# Designing a minibinder against Mediator subunit 31

The target was Mediator of RNA polymerase II transcription subunit 31.

Target sequence: MELPTDDIRFQIELEFIQCLASPSYLNHLAINRYFEDPVFLNYLTYLKYWKKPEYAKYINYPHALTFLDLLDDEKFRQMIAHDSFRDMVHAQQGLHWLHFLNNRQKEGATPVDATME

Starting binder sequence: HREIRRLARRFLELNAEFREIAAERYGEELAQVGGVDAIYERLEELPPNLAHELEFAVILQQRAARQAGDEELLEILEEMDEIADEILEVENQ

Modelled complex:
Amino acid sequence: MELPTDDIRFQIELEFIQCLASPSYLNHLAINRYFEDPVFLNYLTYLKYWKKPEYAKYINYPHALTFLDLLDDEKFRQMIAHDSFRDMVHAQQGLHWLHFLNNRQKEGATPVDATME
Amino acid sequence: HREIRRLARRFLELNAEFREIAAERYGEELAQVGGVDAIYERLEELPPNLAHELEFAVILQQRAARQAGDEELLEILEEMDEIADEILEVENQ
Repeated sequence: MELPTDDIRFQIELEFIQCLASPSYLNHLAINRYFEDPVFLNYLTYLKYWKKPEYAKYINYPHALTFLDLLDDEKFRQMIAHDSFRDMVHAQQGLHWLHFLNNRQKEGATPVDATME
Repeated sequence: HREIRRLARRFLELNAEFREIAAERYGEELAQVGGVDAIYERLEELPPNLAHELEFAVILQQRAARQAGDEELLEILEEMDEIADEILEVENQ
């Protein structure tokens, strides 16, 4: 059954965003040179609207939006093409660094109100 | 080996500065971003992909510093990024 364009687009985008939580999928994108395509990079920028709370609530994988933001970094895009880097990122997904990033994303980083003393 | 160890020590000196400022301004969670202390324990073994680990740590720290809007932290992290690049060049020799 074919749905209206907005419903179909929503499901396609949601599925794609959730794939970004996988270092293996990010490695696949890098190896196949998707990050060299400016149209694809513009698509990643377009998907940033999923960071709004009304869209983010549908995302089941907590790292997906973090990786979407990390893909802004050209060095990260270059490095994820390497199998050793992919494996290191995969191993670190269950570690304390990702807990720190998730907590910061939820609360935001605000300065502690203290004098420089 | 000696050059990588020298560069790693300089990296860790800058990370200590980052941690001190970050902990005072934003708390210990931001100060520990990137897990550099855990990487530090392994410098005596000199893993073959040290540059990759340091660069990923810097990427995470830069993201946190950008979210905080802290240009001083970003200047420290730029210097750390340059050192990680130098380590990569030595590793590729």

All structures and outcomes described here were computed, not measured, with effects on binding judged from the predicted complexes.

## 1. Changes at positions 30, 53 and 56

Leu30Met in binder helix 2, with Glu53Asp and Phe56Tyr in helix 4, weakened predicted affinity for the target. The comparison was with the starting design, which served as the first reference and remained so.

The changes were conservative: a more flexible hydrophobic side chain, a shorter acid and a hydroxyl added to a ring. Neither the reference nor the mutant could be placed reliably on the target, so no contact could explain the difference.

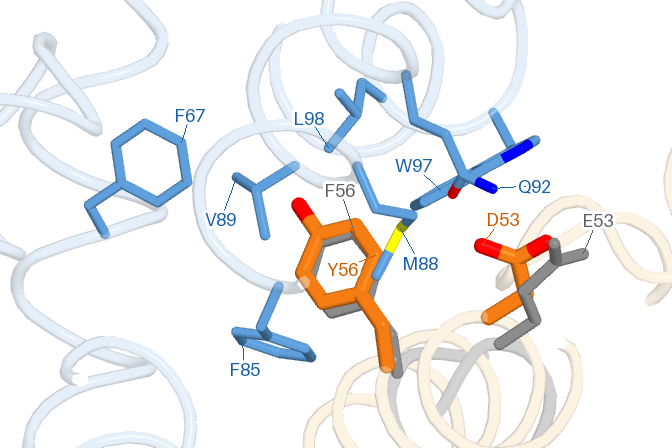
Phe56Tyr and Glu53Asp with target Phe85, Met88, Val89 and Gln92, showing old side chains in gray, new ones in orange and target residues in blue. Here and below, any dashes link polar atoms that lie close in one sampled model; the discussion ignores those that don't recur across predictions.

## 2. Changes at positions 49, 60, 62 and 81

The mutant carrying Asn49His in a binder loop, Leu60Asn and Gln62Leu in helix 4, and Asp81Glu in helix 5 had lower predicted affinity than the reference. It was set aside.

On helix 4, one position went from hydrophobic to polar while another went the opposite way. With the binding mode still uncertain, the loss could not be traced to either, or to the other two changes.

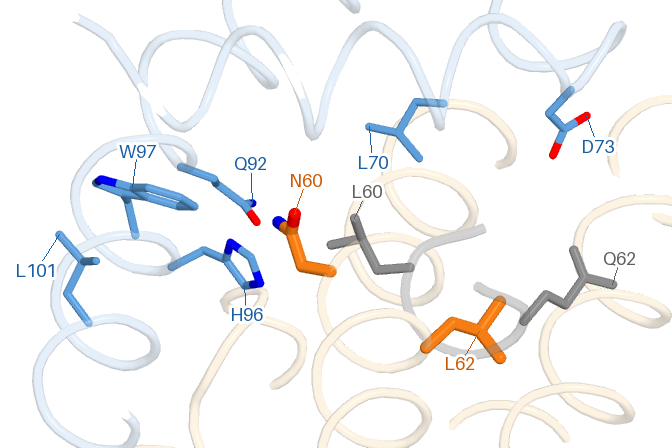
Leu60Asn and Gln62Leu with target Leu70, Asp73, His96 and Trp97.

## 3. Changes at positions 30, 32, 33 and 49

With Leu30Phe and Gln32Phe in helix 2, and Val33Ala and Asn49Ser in loops, the binder was predicted to underperform the reference. None of these changes was kept.

Two aromatic rings added hydrophobic surface, while both loop side chains became smaller. Such surface generally helps only when it has something complementary to rest against, and no dependable arrangement with the target emerged.

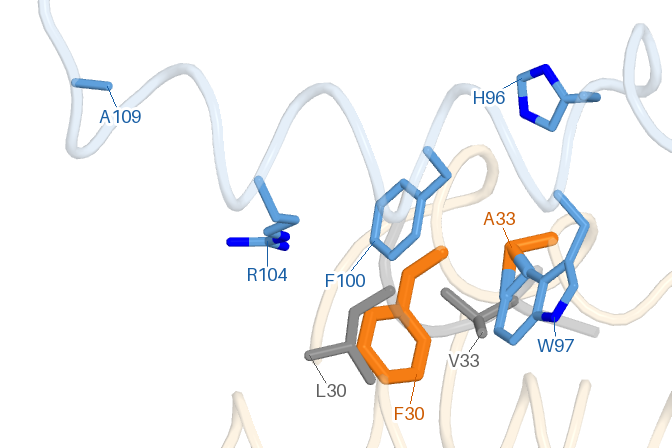
Leu30Phe and Val33Ala with target His96, Trp97, Phe100 and Arg104.

## 4. Changes at positions 29, 52 and 59

Predicted binding worsened with Glu29Val in helix 2 and His52Asn and Ile59Leu in helix 4. The starting design stayed the reference.

The mutant lost a negative charge, exchanged an imidazole ring for a small amide and moved the branch point of an aliphatic side chain. Its position on the target remained unresolved, leaving no contacts to interpret.

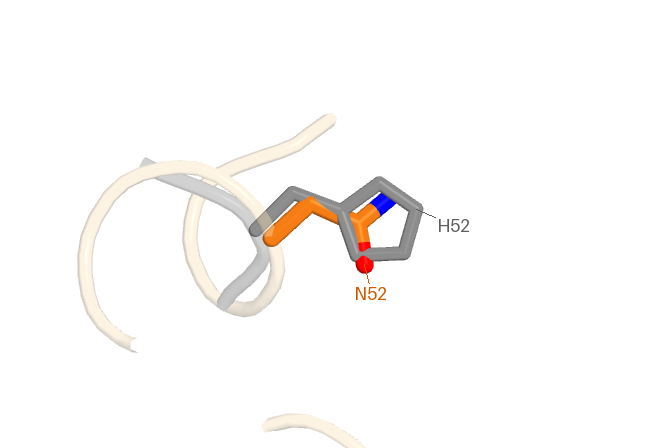
His52Asn with the old binder laid onto the new pose, where no target residue is near enough to be drawn.

## 5. Changes at positions 24 and 85

Glu24Arg in helix 1 and Asp85Pro in helix 5 together weakened predicted affinity, and both were dropped.

Each removed an acid from the binder. Proline also lacks the backbone NH needed for helical hydrogen bonding, so it may have disturbed helix 5. That was only an inference from general chemistry, since the model again offered no trustworthy interface.

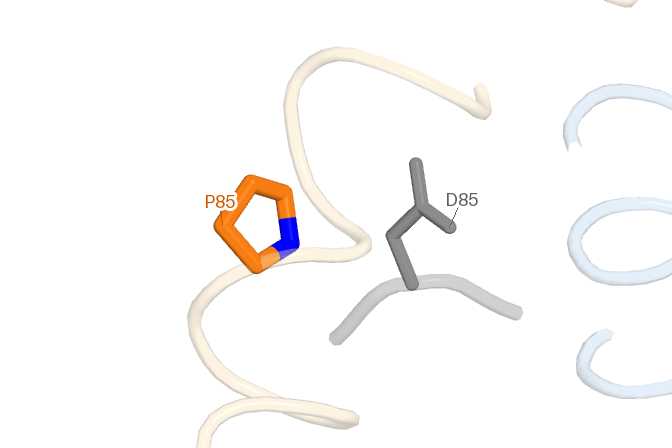
Asp85Pro with the old binder laid onto the new pose, where no target residue lies within drawing range.

## 6. Changes at positions 25, 55 and 59

For the mutant with Arg25Gln in helix 1 and Glu55Asp and Ile59Leu in helix 4, affinity was predicted to be lower than that of the reference, which was retained.

Aspartate kept the charge at binder position 55 but shortened its reach, and it generally suits helices less well than glutamate. The docking was too uncertain to show whether this, the lost arginine or the leucine mattered.

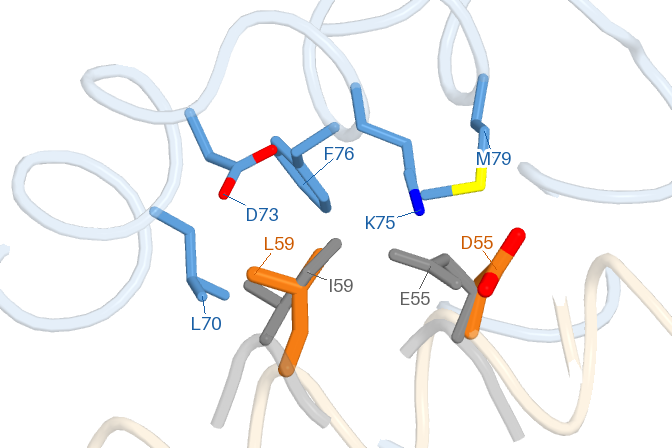
Ile59Leu and Glu55Asp with target Leu70, Lys75, Phe76 and Met79.

## 7. Changes at positions 52, 67 and 87

With His52Asn and Gln67Lys in helix 4 and Ile87Val in helix 5, the binder was predicted to outbind the reference. This mutant became the new reference.

For the first time the complex had a well-defined arrangement. Binder Asn52 hydrogen-bonded to target Ser84 and lay against target Phe85 and Met88, a plausible role for a short amide at the edge of a hydrophobic patch. Binder Lys67 formed a salt bridge with Glu117, the last residue of the target sequence, while binder Val87 made no consistent contact.

His52Asn had also been present in mutant 4 without settling the complex. Its value therefore seemed to depend on the accompanying changes, and it could not take the credit alone.

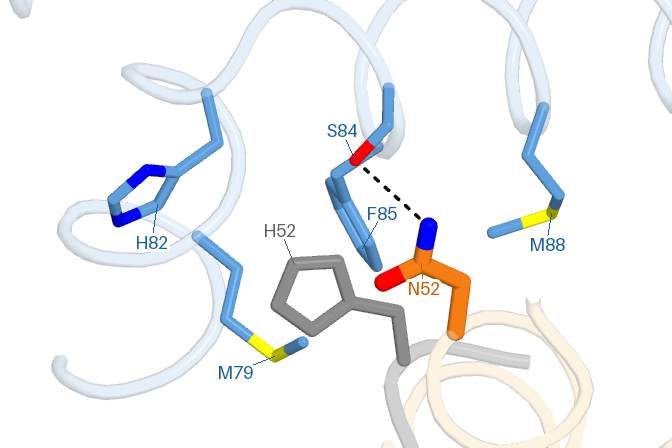
His52Asn with target Ser84, Phe85 and Met88.

## 8. Changes at positions 34, 59 and 60

Predicted binding worsened sharply with Gly34Tyr in a loop and Ile59Leu and Leu60Tyr in helix 4. Mutant 7 remained the reference.

In the reference, binder Ile59 rested against target Lys75 and Phe76, and binder Leu60 against target Leu70. Binder Gly34 had no regular partner. The mutant lost its defined binding mode altogether. A bulky tyrosine may have fitted poorly beside target Leu70, or replacing glycine may have strained the loop. Ile59Leu had now appeared in three lower-ranked mutants, though never on its own.

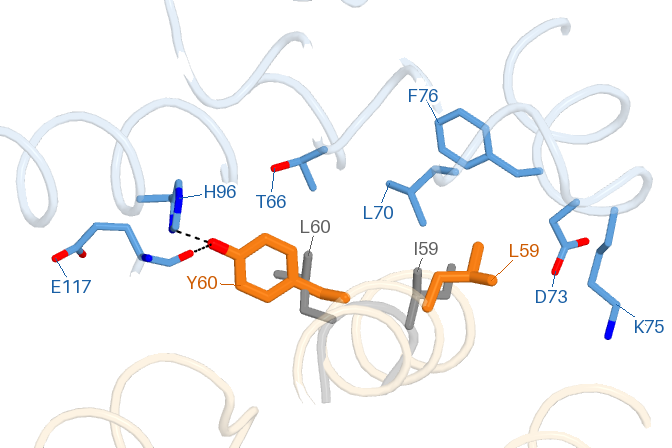
Ile59Leu and Leu60Tyr with target Leu70, Lys75 and Phe76.

## 9. Changes at positions 62 and 67

Gln62Arg and Lys67Gln, both in helix 4, greatly improved predicted affinity. The pair was carried forward in a new reference, returning position 67 to its starting residue.

Binder Gln62 had made no lasting contact, whereas Arg62 formed a salt bridge with Asp73 in a target loop. Binder position 67 gave up its salt bridge with target Glu117, and the binder shifted on the target.

The charge pair with Glu117 was evidently dispensable. A pair beside the main hydrophobic patch may have been a better anchor than one at the end of the chain, although the two changes were not tested separately.

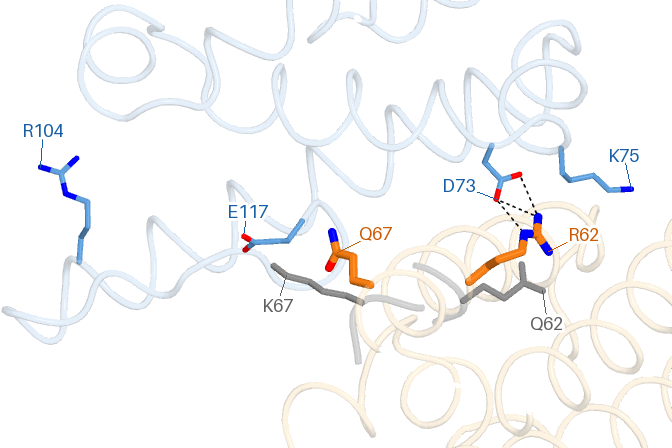
Lys67Gln and Gln62Arg with target Asp73, Lys75 and Glu117.

## 10. Changes at positions 23, 38, 55 and 63

The mutant combining Ala23Arg in helix 1, Ala38Glu in helix 3, and Glu55Leu and Arg63Val in helix 4 had higher predicted affinity than the reference, and replaced it.

Binder positions 23 and 38 had no stable target contact before or after. Leu55 lay against target Met79 as Glu55 had, but offered a nonpolar partner to that nonpolar side chain. Val63 kept the contacts that Arg63 had made with target Asp69 and Leu70, while losing the salt bridge to Asp69. That target aspartate gained a hydrogen bond from binder Gln67.

Better hydrophobic matching, with Asp69 still given a polar partner, plausibly outweighed the lost charge pair. The gain belonged to the four changes as a set.

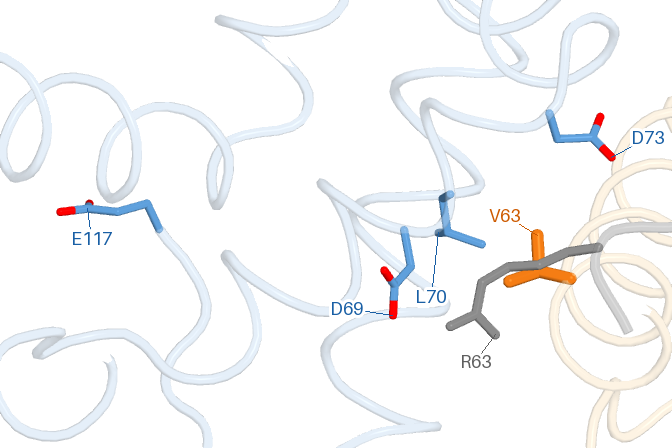
Arg63Val with target Asp69, Leu70 and Asp73.

## 11. Changes at positions 38 and 62

With Glu38Ala in helix 3 and Arg62Glu in helix 4, the binder was predicted to fall far short of the reference. Neither change was adopted.

Binder position 38 had no persistent contact in either form. At position 62, the salt bridge to target Asp73 gave way to two negative charges close together. Binder Phe56 also lost its contact with target Leu70. Repulsion was the likeliest explanation, and it agreed with mutant 9 in suggesting that Asp73 favored a positive neighbor.

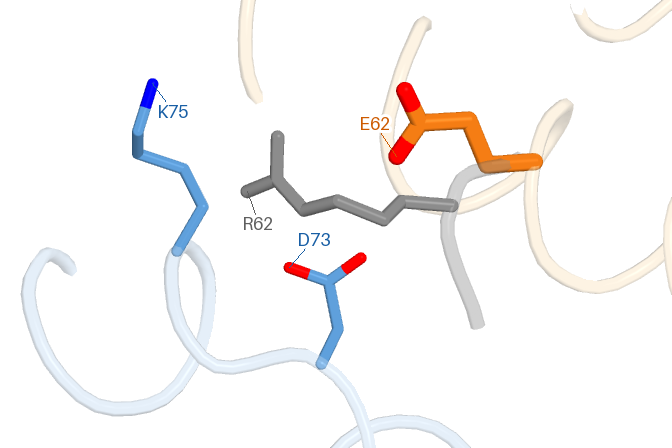
Arg62Glu with target Asp73 and Lys75.

## 12. Changes at positions 52, 67 and 81

Predicted binding worsened considerably with Asn52Gln and Gln67Leu in helix 4 and Asp81Glu in helix 5. The reference stayed in place.

The binder adopted a different pose. Gln52, one methylene longer than asparagine, kept none of the contacts with target Ser84, Phe85 and Met88. Leu67 could not make the side-chain hydrogen bond to target Asp69. It lay instead against target His63, Thr66 and His96, with a backbone hydrogen bond to His96. Binder Glu81 preserved the salt bridge to target Lys75.

The new contacts apparently did not make up for losing polar anchors at both ends of the interface on helix 4.

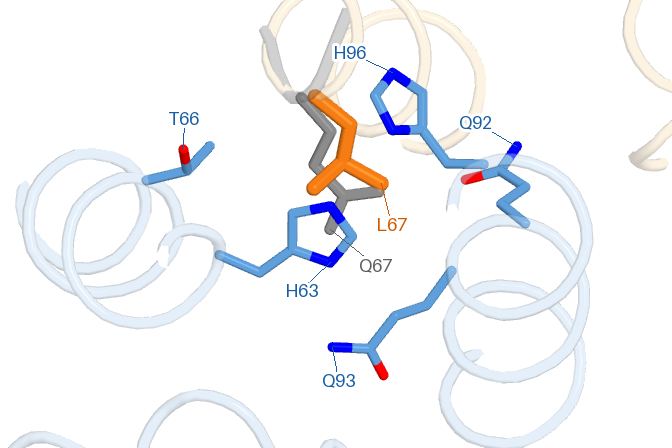
Gln67Leu with target His63, Thr66 and His96, with the old binder laid onto the new pose.

## 13. Changes at positions 53 and 56

Glu53Ile and Phe56Glu, both in helix 4, weakened predicted affinity and were not kept.

Binder position 53 only grazed the target with either side chain. Binder Phe56, in contrast, had been nestled among target Leu70, Phe76, Phe85, Met88, Val89 and Gln92. Glu56 retained only the contacts with Phe85 and Met88, and the hydrogen bond from binder Gln67 to target Asp69 disappeared too. A carboxylate probably filled this largely nonpolar pocket poorly and was costly to strip of water.

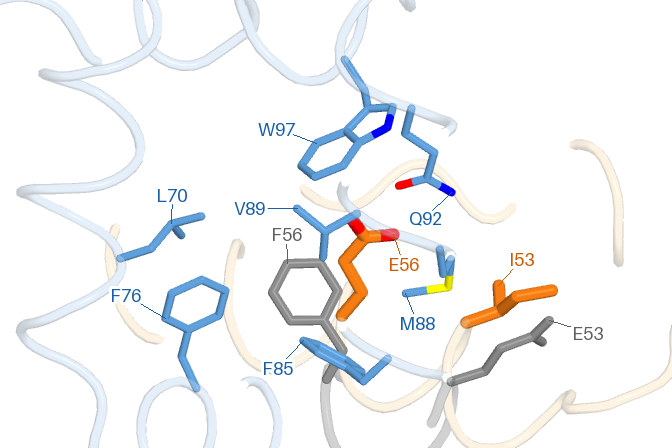
Phe56Glu and Glu53Ile with target Leu70, Phe76, Phe85, Met88, Val89 and Gln92.

## 14. Changes at positions 56 and 59

The mutant with Phe56Tyr and Ile59Lys in helix 4 had far lower predicted affinity than the reference, and was discarded.

Binder Ile59 had been in contact with target Asp73, Lys75 and Phe76, one helical turn from Phe56. After the changes, the binder could no longer be positioned with confidence. The tyrosine hydroxyl may have lacked room or a partner in the pocket. Lysine might have paired with target Asp73, but it would also have brought positive charge near target Lys75 and a poorer partner for Phe76. Either change could have been responsible.

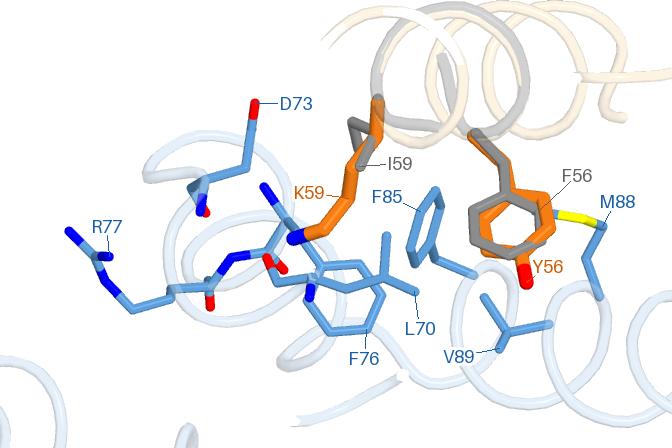
Phe56Tyr and Ile59Lys with target Leu70, Asp73, Phe76 and Phe85, with the mutant laid onto the earlier design's pose.

## 15. Changes at positions 46, 52, 55 and 59

With Leu46Glu in a loop and Asn52His, Leu55Glu and Ile59Phe in helix 4, the binder was predicted to underperform the reference by a wide margin. The reference was unchanged.

The binder sat differently on the target. His52 merely brushed target His82, losing the asparagine's contacts, and Glu55 kept only a glancing contact with target Met79. Binder position 46 still had no regular partner. Phe59 reached target Leu70, Asp73, Phe76, Met79 and Phe85, a broader set than isoleucine had touched. The larger ring may have displaced the helix, and its wider reach did not rescue the mutant.

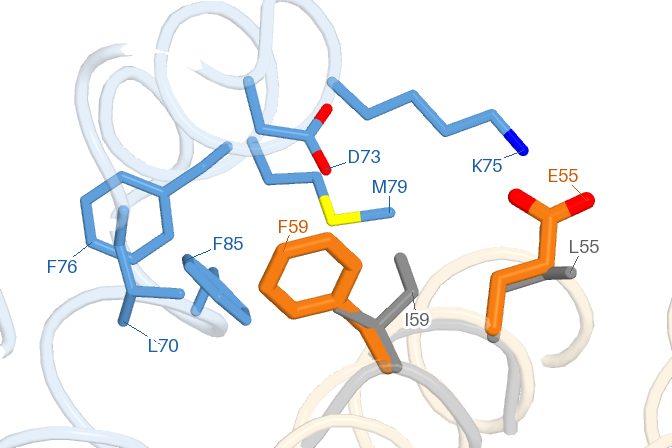
Ile59Phe and Leu55Glu with target Leu70, Phe76, Met79 and Phe85, with the old binder laid onto the new pose.

## 16. Changes at positions 29, 52, 53 and 56

Predicted binding worsened greatly with Glu29Pro in helix 2 and Asn52Met, Glu53Tyr and Phe56Pro in helix 4. These changes were rejected.

The pose shifted, and Pro29 lost the contact that binder Glu29 had made with target Phe100. Met52 lay against target Met79 and Phe85 but had no hydrogen bond to Ser84. Tyr53 reached target Met88, Gln93 and Trp97, while Pro56 touched only target Phe85 and Trp97. Removing the central ring and putting prolines into two helices probably cost more than the new contacts returned.

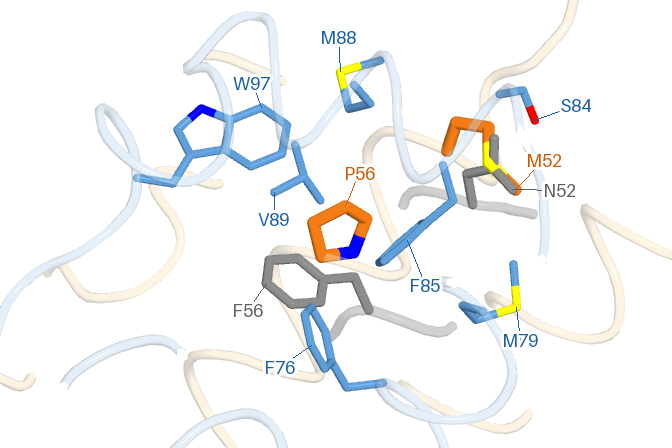
Phe56Pro and Asn52Met with target Met79, Ser84, Phe85 and Trp97.

## What the predictions favored

The best design was mutant 10, which had a confidently modelled interface and was predicted to bind far better than the start. It carried Ala23Arg, Ala38Glu, His52Asn, Glu55Leu, Gln62Arg, Arg63Val and Ile87Val.

Final binder sequence: HREIRRLARRFLELNAEFREIARERYGEELAQVGGVDEIYERLEELPPNLANELLFAVILQRVAARQAGDEELLEILEEMDEIADEVLEVENQ

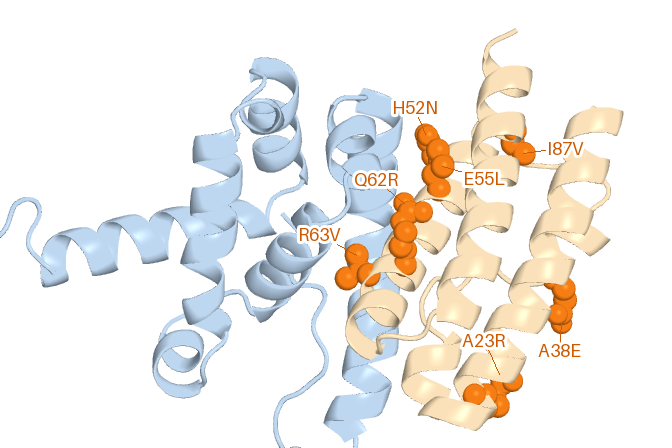
The whole final complex, with the target in pale blue, the binder in pale orange and side chains that differ from the start as orange spheres.

The predictions favored a hydrophobic face on binder helix 4. At its center, Phe56 filled the pocket lined by target Leu70, Phe76, Phe85, Met88 and Val89. Aliphatic side chains surrounded it: Leu55 against target Met79, Ile59 against target Phe76, and Leu60 and Val63 against target Leu70.

Around this face, the favored side chains were polar or charged. A short amide at binder position 52 hydrogen-bonded to target Ser84, and Gln67 did the same with target Asp69. Binder Arg62 and Arg66 paired with target Asp73, while Asp81 and Asp85 on binder helix 5 paired with target Lys75. Binder Glu29 added a contact with target Phe100.

Because the changes always came in groups, the cautions applied to patterns more than to single residues. The predictions disfavored an acid facing target Asp73, larger replacements for binder Asn52, prolines within the helices, and mutants that put charge, a hydroxyl or extra bulk at binder positions 56, 59 and 60.